The target is a KTSC domain-containing protein from Pseudomonadota.

Target sequence: MERKIVRRGGIRSAGYDRNSRELEIELDSGAIVRHSGVGEEIARRFLTSAAPASFYKDNIEEEYPARRVR

Starting nanobody, numbered sequentially along the chain: QVQLAETGGGLVQPGGARTLSCAASESTLSFMDVGWYRQAPGKPRELVAEIKVDGSTSYGDSLKGRFTISRDNAANTVNLQMNNLAPEDTALYYCNALDEGIPFIAGYWGQGTQVTVSS

This is the structural model for those sequences.
């Protein structure tokens, strides 16, 4: 599974809970990933990004602990 | 699941006009800030127009006077009217929506619709 995660760059939606500081990402594939410890400022920049897939790869994917939810 | 869909793209002759529509499934855009963006080959993505919940609008600097963003709450769409199109307007056009609440903030992005202005 891990070696065949082929992202065509699509993020369909994302949600941020400012109380728990968790950012949840829904990919075009339907997969859902949740990141912990995400600050509100960076979450806002991501959620308003013109280029969410690039922003995610550059700023979030490797910087915050993640788990797959679905 | 909320999904955004763009329609209205296609091939346009120089000087022509197009209206793009951003529609949402399973949610109401009237409660969201909605923006239209574009990316041309080899260029960075740029803001075209934004309409906020309160109805205020803003536009990219190079697009003054030619593009108009508007809401159609009855149709649950946010539309981009584009006039006097030129080859430099060729790009993938896509919308996003921001649902800002407490404690949750949610963002949604469409896959885009291609507008091509031929010579």
């Amino acid at each position: 599974m891990e070696r065949k995660i082929v992202r065509r760059g699509g993020i369909r939606s994302a949600g941020y809970d400012r109380n728990s500081r968790e950012l949840e990402i829904e990919l075009d594939s339907g997969a859902i990933v949740r990141h912990s410890g995400v600050g509100e400022e960076i979450a806002r920049r991501f959620l308003t990004s013109a280029a969410p897939a690039s922003f995610y790869k550059d700023n979030i994917e490797e910087e915050y602990p993640a788990r797959r939810v679905r | 699941q909320v999904q955004l869909a763009e329609t209205g793209g296609g091939l346009v002759q120089p000087g022509g006009a197009r209206t793009l529509s951003c529609a949402a499934s399973e949610s109401t855009l009237s409660f969201m800030d909605v923006g239209w963006y574009r990316q041309a080959p080899g260029k960075p993505r740029e803001l075209v127009a934004e309409i906020k919940v309160d109805g205020s609008t803003s536009y990219g600097d190079s697009l003054k006077g030619r593009f108009t963003i508007s809401r159609d709450n009855a149709a649950n769409t946010v539309n981009l009217q584009m006039n006097n199109l030129a080859p430099e307007d060729t790009a993938l056009y896509y919308c996003n929506a921001l649902d800002e609440g407490i404690p949750f903030i949610a963002g949604y992005w469409g896959q885009g619709t291609q507008v091509t202005v031929s010579s």

All structures and binding outcomes here are computed, not measured.

The first candidate changes G to V at position 101, in the binder's CDR3 loop, where the backbone hydrogen-bonds to target R18. What is the predicted effect on binding?

Result: Negative, strongly so, and no reliable complex is modelled. The loop may need a backbone shape that glycine allows and branched valine resists. The starting design remains the baseline.

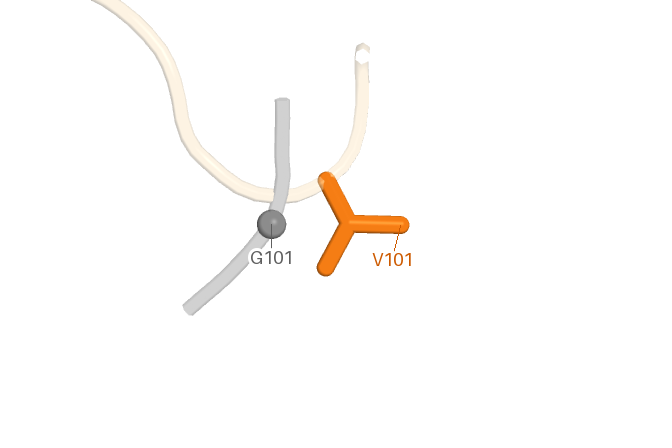
G to V at position 101 on the baseline pose, with the old side chain gray, the new orange, and no target residues (blue in the close-ups) near enough to draw. Only one of the repeated predictions is pictured each time, with dashes for its possible hydrogen bonds; the text goes by what most predictions agree on, which may be fewer bonds.

Binder I105 pairs its backbone with target Y16 and rests against target R18 and L47. With I to F at position 105 and G to A at position 101, would predicted binding suffer?

Result: Yes, badly, and the pose becomes uncertain. Phenylalanine may be too bulky, or even alanine may strain the loop.

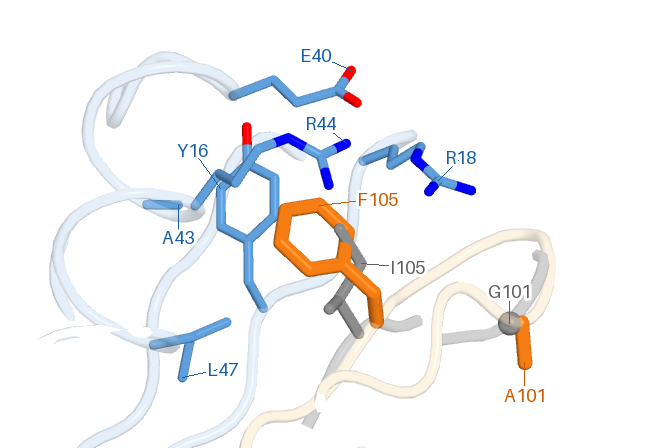
I to F at 105 and G to A at 101, with target Y16, R18 and L47.

Binder G107 makes a backbone hydrogen bond with target A14. Say we put in G to P at position 107: gain, loss, or no real change?

Result: A large predicted loss, with no dependable pose. Proline lacks an amide hydrogen and restricts the backbone, which probably disrupts the pairing.

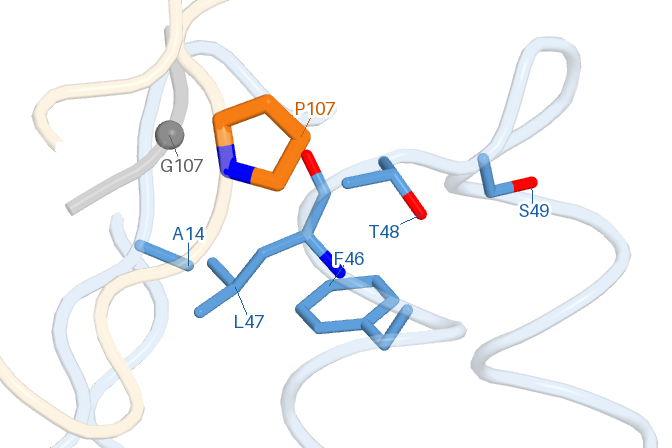
G to P at 107 on the baseline pose, with target A14, F46 and L47.

Binder F104 lies against target D17. Does F to K at position 104 strengthen, weaken or preserve binding?

Result: It weakens it greatly, by this estimate, and the model cannot place the binder reliably. Lysine might seem suited to an aspartate neighbor, but the ring may matter more, for packing or loop shape.

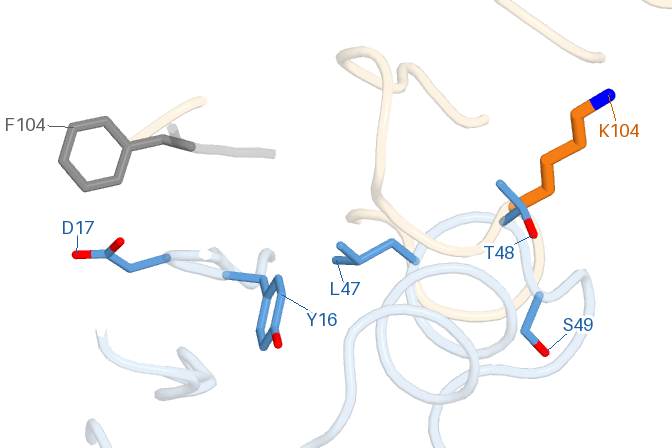
F to K at 104 on the baseline pose, with target Y16 and D17.

Binder Y108 packs against target S13, as F104 does against target D17. Is F to N at position 104 with Y to D at position 108 an improvement?

Result: No, a severe predicted regression, without a trustworthy pose. Losing F104 again may be enough, though the two changes are not separated.

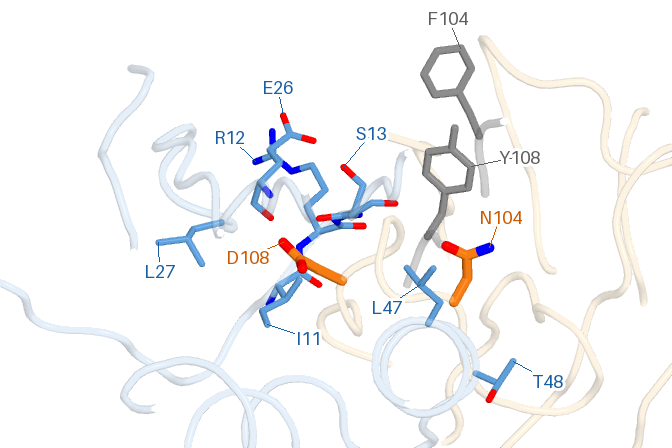
F to N at 104 and Y to D at 108 on the baseline pose, with target R12, S13 and A14.

Binder P103 pairs its backbone with target R18 and touches target N19, while G107 pairs with target A14. Are P to D at position 103 and G to E at position 107 together enhancing, neutral or detrimental?

Result: Highly detrimental in the prediction, leaving no settled pose. Aspartate may repel target D17, and glutamate may put charge against a nonpolar surface.

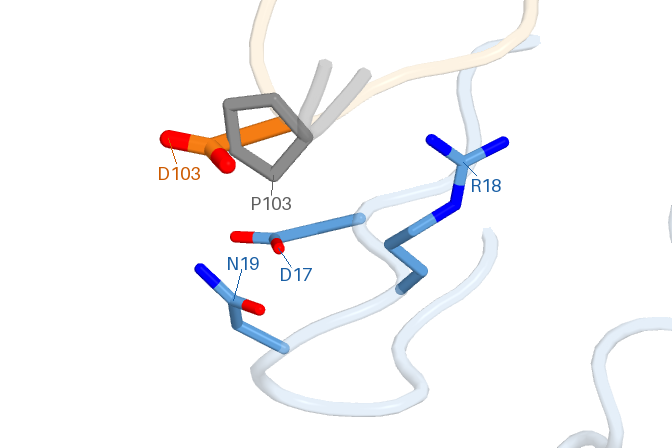
P to D at 103 on the baseline pose, with target D17, R18 and N19.

Binder I102 only grazes target R18, whereas I105 packs against target R18 and L47. What is the effect of I to S at position 102 with I to F at position 105?

Result: Negative, the model predicts, and the pose is unreliable. Both candidates with F105 fare poorly, suggesting crowding, but neither tests it alone.

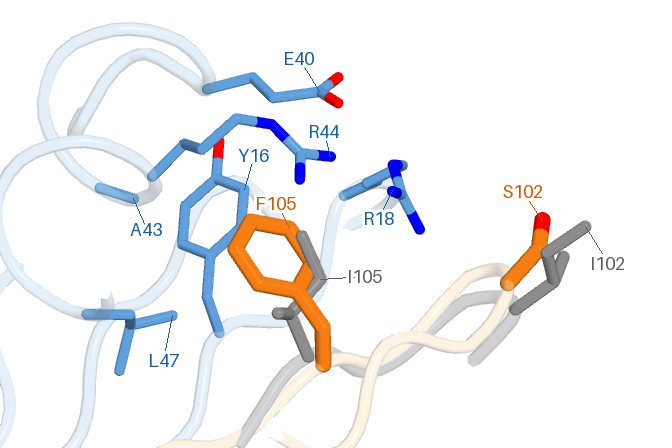
I to S at 102 and I to F at 105, with target Y16, R18 and L47.

Binder I105 and G107 pair with the backbone of target Y16 and A14. With I to E at position 105 and G to A at position 107, would binding suffer?

Result: Yes, heavily, by the prediction, and no convincing complex forms. A charge beside target L47 is a plausible cause, though alanine may contribute.

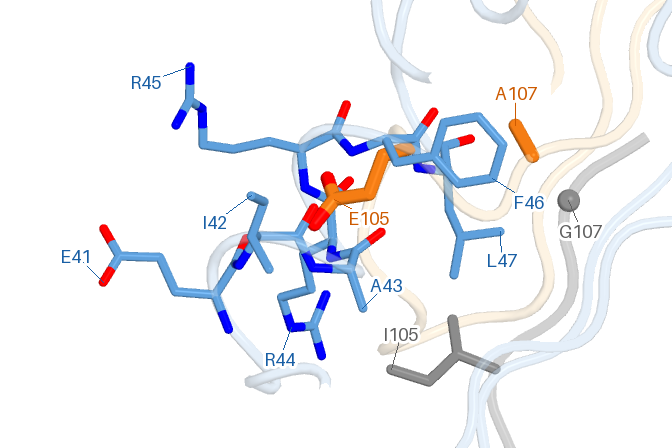
I to E at 105 and G to A at 107 on the baseline pose, with target R44, F46 and L47.

In CDR3, binder N96 brushes target L47, T48 and S49, and A106 brushes target A14, G15 and L47. Say we introduce N to K at position 96 and A to V at position 106: gain, loss, or no real change?

Result: A large predicted gain, and this becomes the baseline. K96 hydrogen-bonds to the backbone of target L47 and packs against target T48, while V106 covers target G15. Binder E100 gains a salt bridge to target R18, though two packing contacts elsewhere go. Lysine's reach and valine's preference for strands could both help.

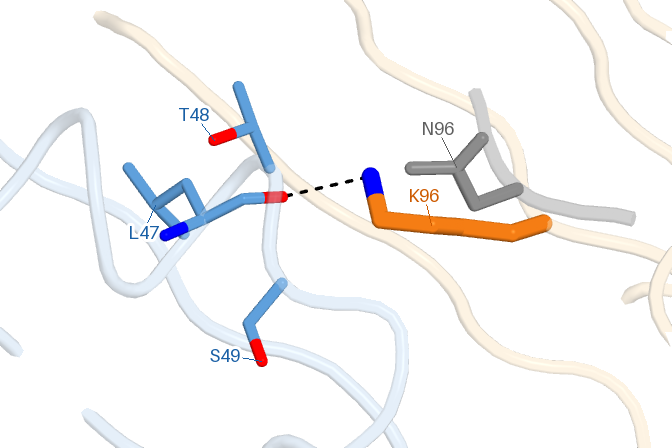
N to K at 96, with target L47, T48 and S49.

Binder P103 still pairs its backbone with target R18. Does P to R at position 103 strengthen, weaken or preserve binding?

Result: It strengthens it, by this estimate, and joins the baseline. R103 keeps the backbone bond, packs against target D17 and N19, and forms a salt bridge with that aspartate. Binder I102 adds a backbone bond to target R18. Complementary charge is the likely reason, consistent with the poor showing of D103.

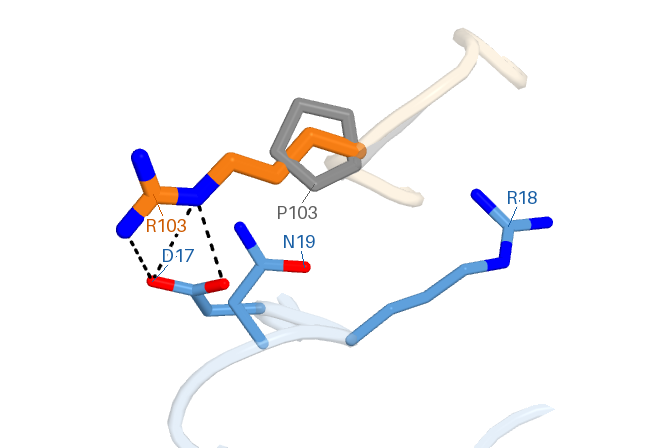
P to R at 103, with target D17, R18 and N19.

Binder K96 bonds to the backbone of target L47 and touches target T48, and L98 packs against both. Is K to H at position 96 with L to D at position 98 an improvement?

Result: No, a large predicted regression. H96 keeps lysine's contacts, but D98 leaves target L47 and hardly reaches target T48, and binder V106 loses target G15. Replacing nonpolar packing with a charge is the likelier culprit.

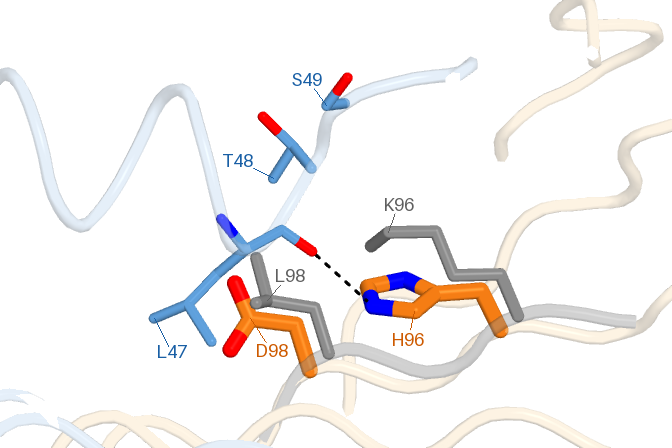
K to H at 96 and L to D at 98, with target L47, T48 and S49.

Binder K96 contacts target L47 and T48, while G107 offers target A14 only its backbone. Are K to H at position 96 and G to M at position 107 together enhancing, neutral or detrimental?

Result: Enhancing, as modelled, and both enter the baseline. H96 keeps the bond to target L47 but releases target T48. M107 retains its backbone pairing and packs against target A14, F46 and L47, while binder R45 and W109 give up some contacts. Flexible methionine probably fills a nonpolar hollow, though its share is not isolated. Histidine's presence here also points to D98 as the previous candidate's problem.

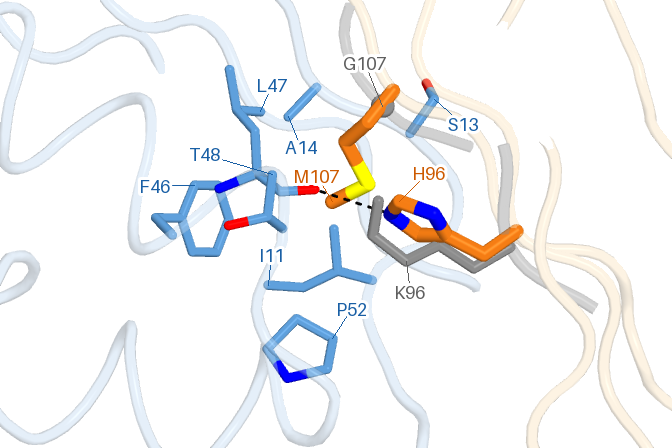
G to M at 107 and K to H at 96, with target A14, F46 and L47.

Binder Y108 rests on target S13. What is the effect of Y to A at position 108?

Result: Neutral in the prediction, so the baseline stands. A108 merely skims target R12 and S13, and binder V106 loses target G15. The ring seems to contribute little.

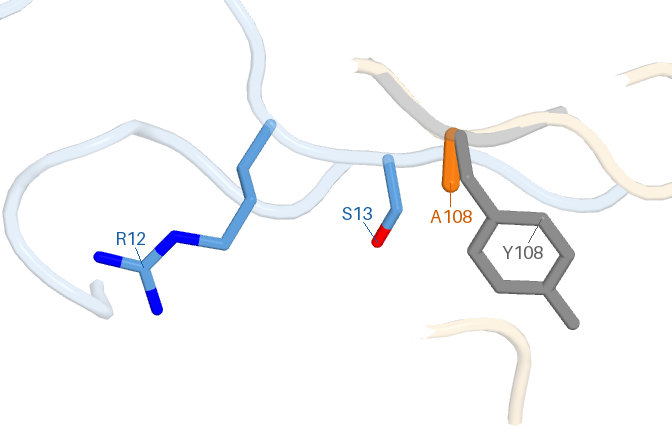
Y to A at 108, with target R12 and S13.

Binder M107 nestles against target A14, F46 and L47. With M to Y at position 107, would binding suffer?

Result: Yes, a steep drop is predicted, with no credible pose. A rigid ring is probably too large for the space methionine fits.

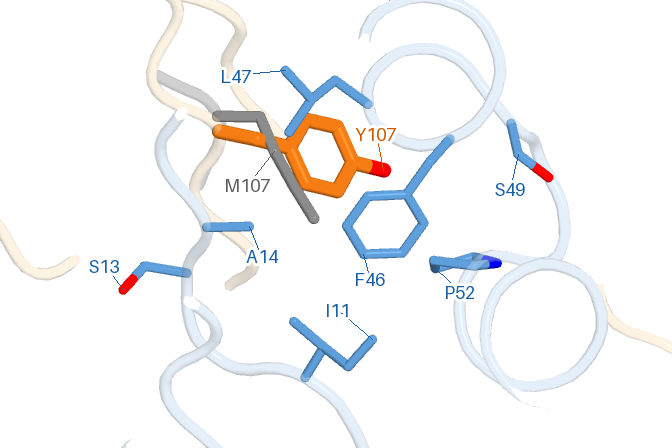
M to Y at 107, with target A14, F46 and L47.

Binder E100 forms salt bridges with target R18 and R44 but lies near target E40, and I105 packs against target Y16, R18 and L47. Say we make E to D at position 100 and I to V at position 105: gain, loss, or no real change?

Result: No real predicted change, and neither is kept. D100 holds both bridges and avoids the like charge. V105 keeps its backbone pairing but packs only against target L47. The effects may be small or may cancel.

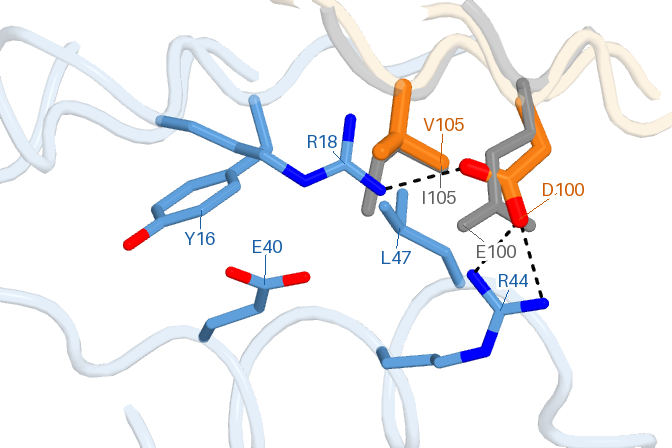
E to D at 100 and I to V at 105, with target R18, E40, R44 and L47.

Binder E100 bridges the two target arginines, and Y108 touches target S13. Does E to W at position 100 with Y to N at position 108 strengthen, weaken or preserve binding?

Result: It preserves it, by this estimate, and the baseline stays. W100 trades the bridges for packing against target R44 and T48, while N108 makes only glancing contact. Binder L98 gains a contact, and V106 and M107 lose some. The salt bridges appear replaceable, perhaps because the new packing compensates.

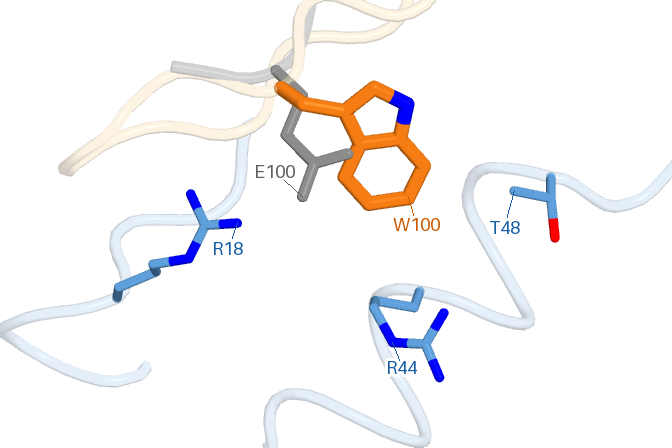
E to W at 100, with target R18, R44 and T48.

Binder G101 bonds to target R18 through its backbone, and Y108 lies on target S13. Is G to V at position 101 with Y to D at position 108 an improvement?

Result: No, a large predicted regression, with the pose in doubt. V101 alone is similarly damaging in the starting design, so it may suffice here.

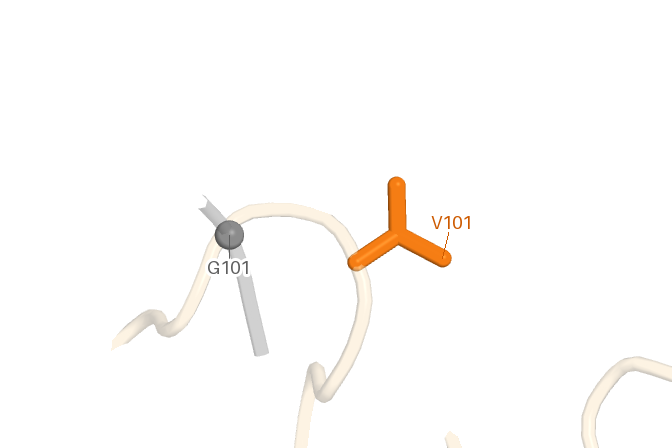
G to V at 101 on the baseline pose, with no target residue near enough to draw.

The best design carries N to H at position 96, P to R at position 103, A to V at position 106 and G to M at position 107. It is predicted to bind far better than the start, with a confidently modelled interface.

Final sequence: QVQLAETGGGLVQPGGARTLSCAASESTLSFMDVGWYRQAPGKPRELVAEIKVDGSTSYGDSLKGRFTISRDNAANTVNLQMNNLAPEDTALYYCHALDEGIRFIVMYWGQGTQVTVSS

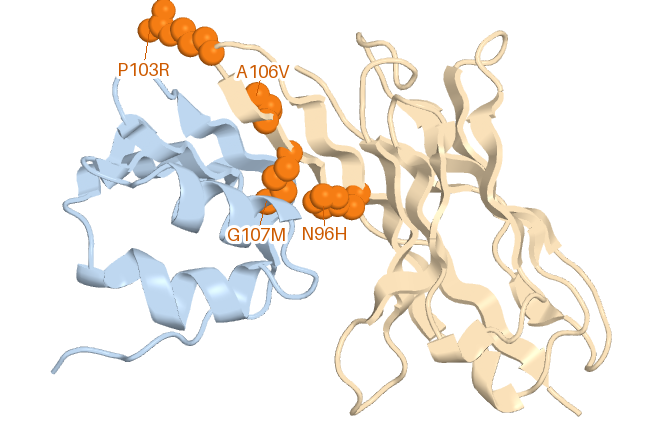
The final complex, with the target pale blue, the binder pale orange and the changed side chains as orange spheres.

The predictions favor a binder that runs along the target's edge, pairing the backbones of positions 103, 105, 107 and 109 with target R18, Y16, A14 and R12. Around target L47 they favor nonpolar side chains of moderate size: leucine at 98, isoleucine or valine at 105, and methionine at 107. They also favor arginine at 103 facing target D17, valine at 106 over target G15, and lysine or histidine at 96 reaching the backbone of target L47. Glycine at 101 and phenylalanine at 104 are best kept, while 100 and 108 are more forgiving.

The predictions disfavor proline or tyrosine at 107. With less certainty, since these changes come in pairs, they also disfavor phenylalanine at 105 and acidic residues at 98, 103, 105, 107 or 108.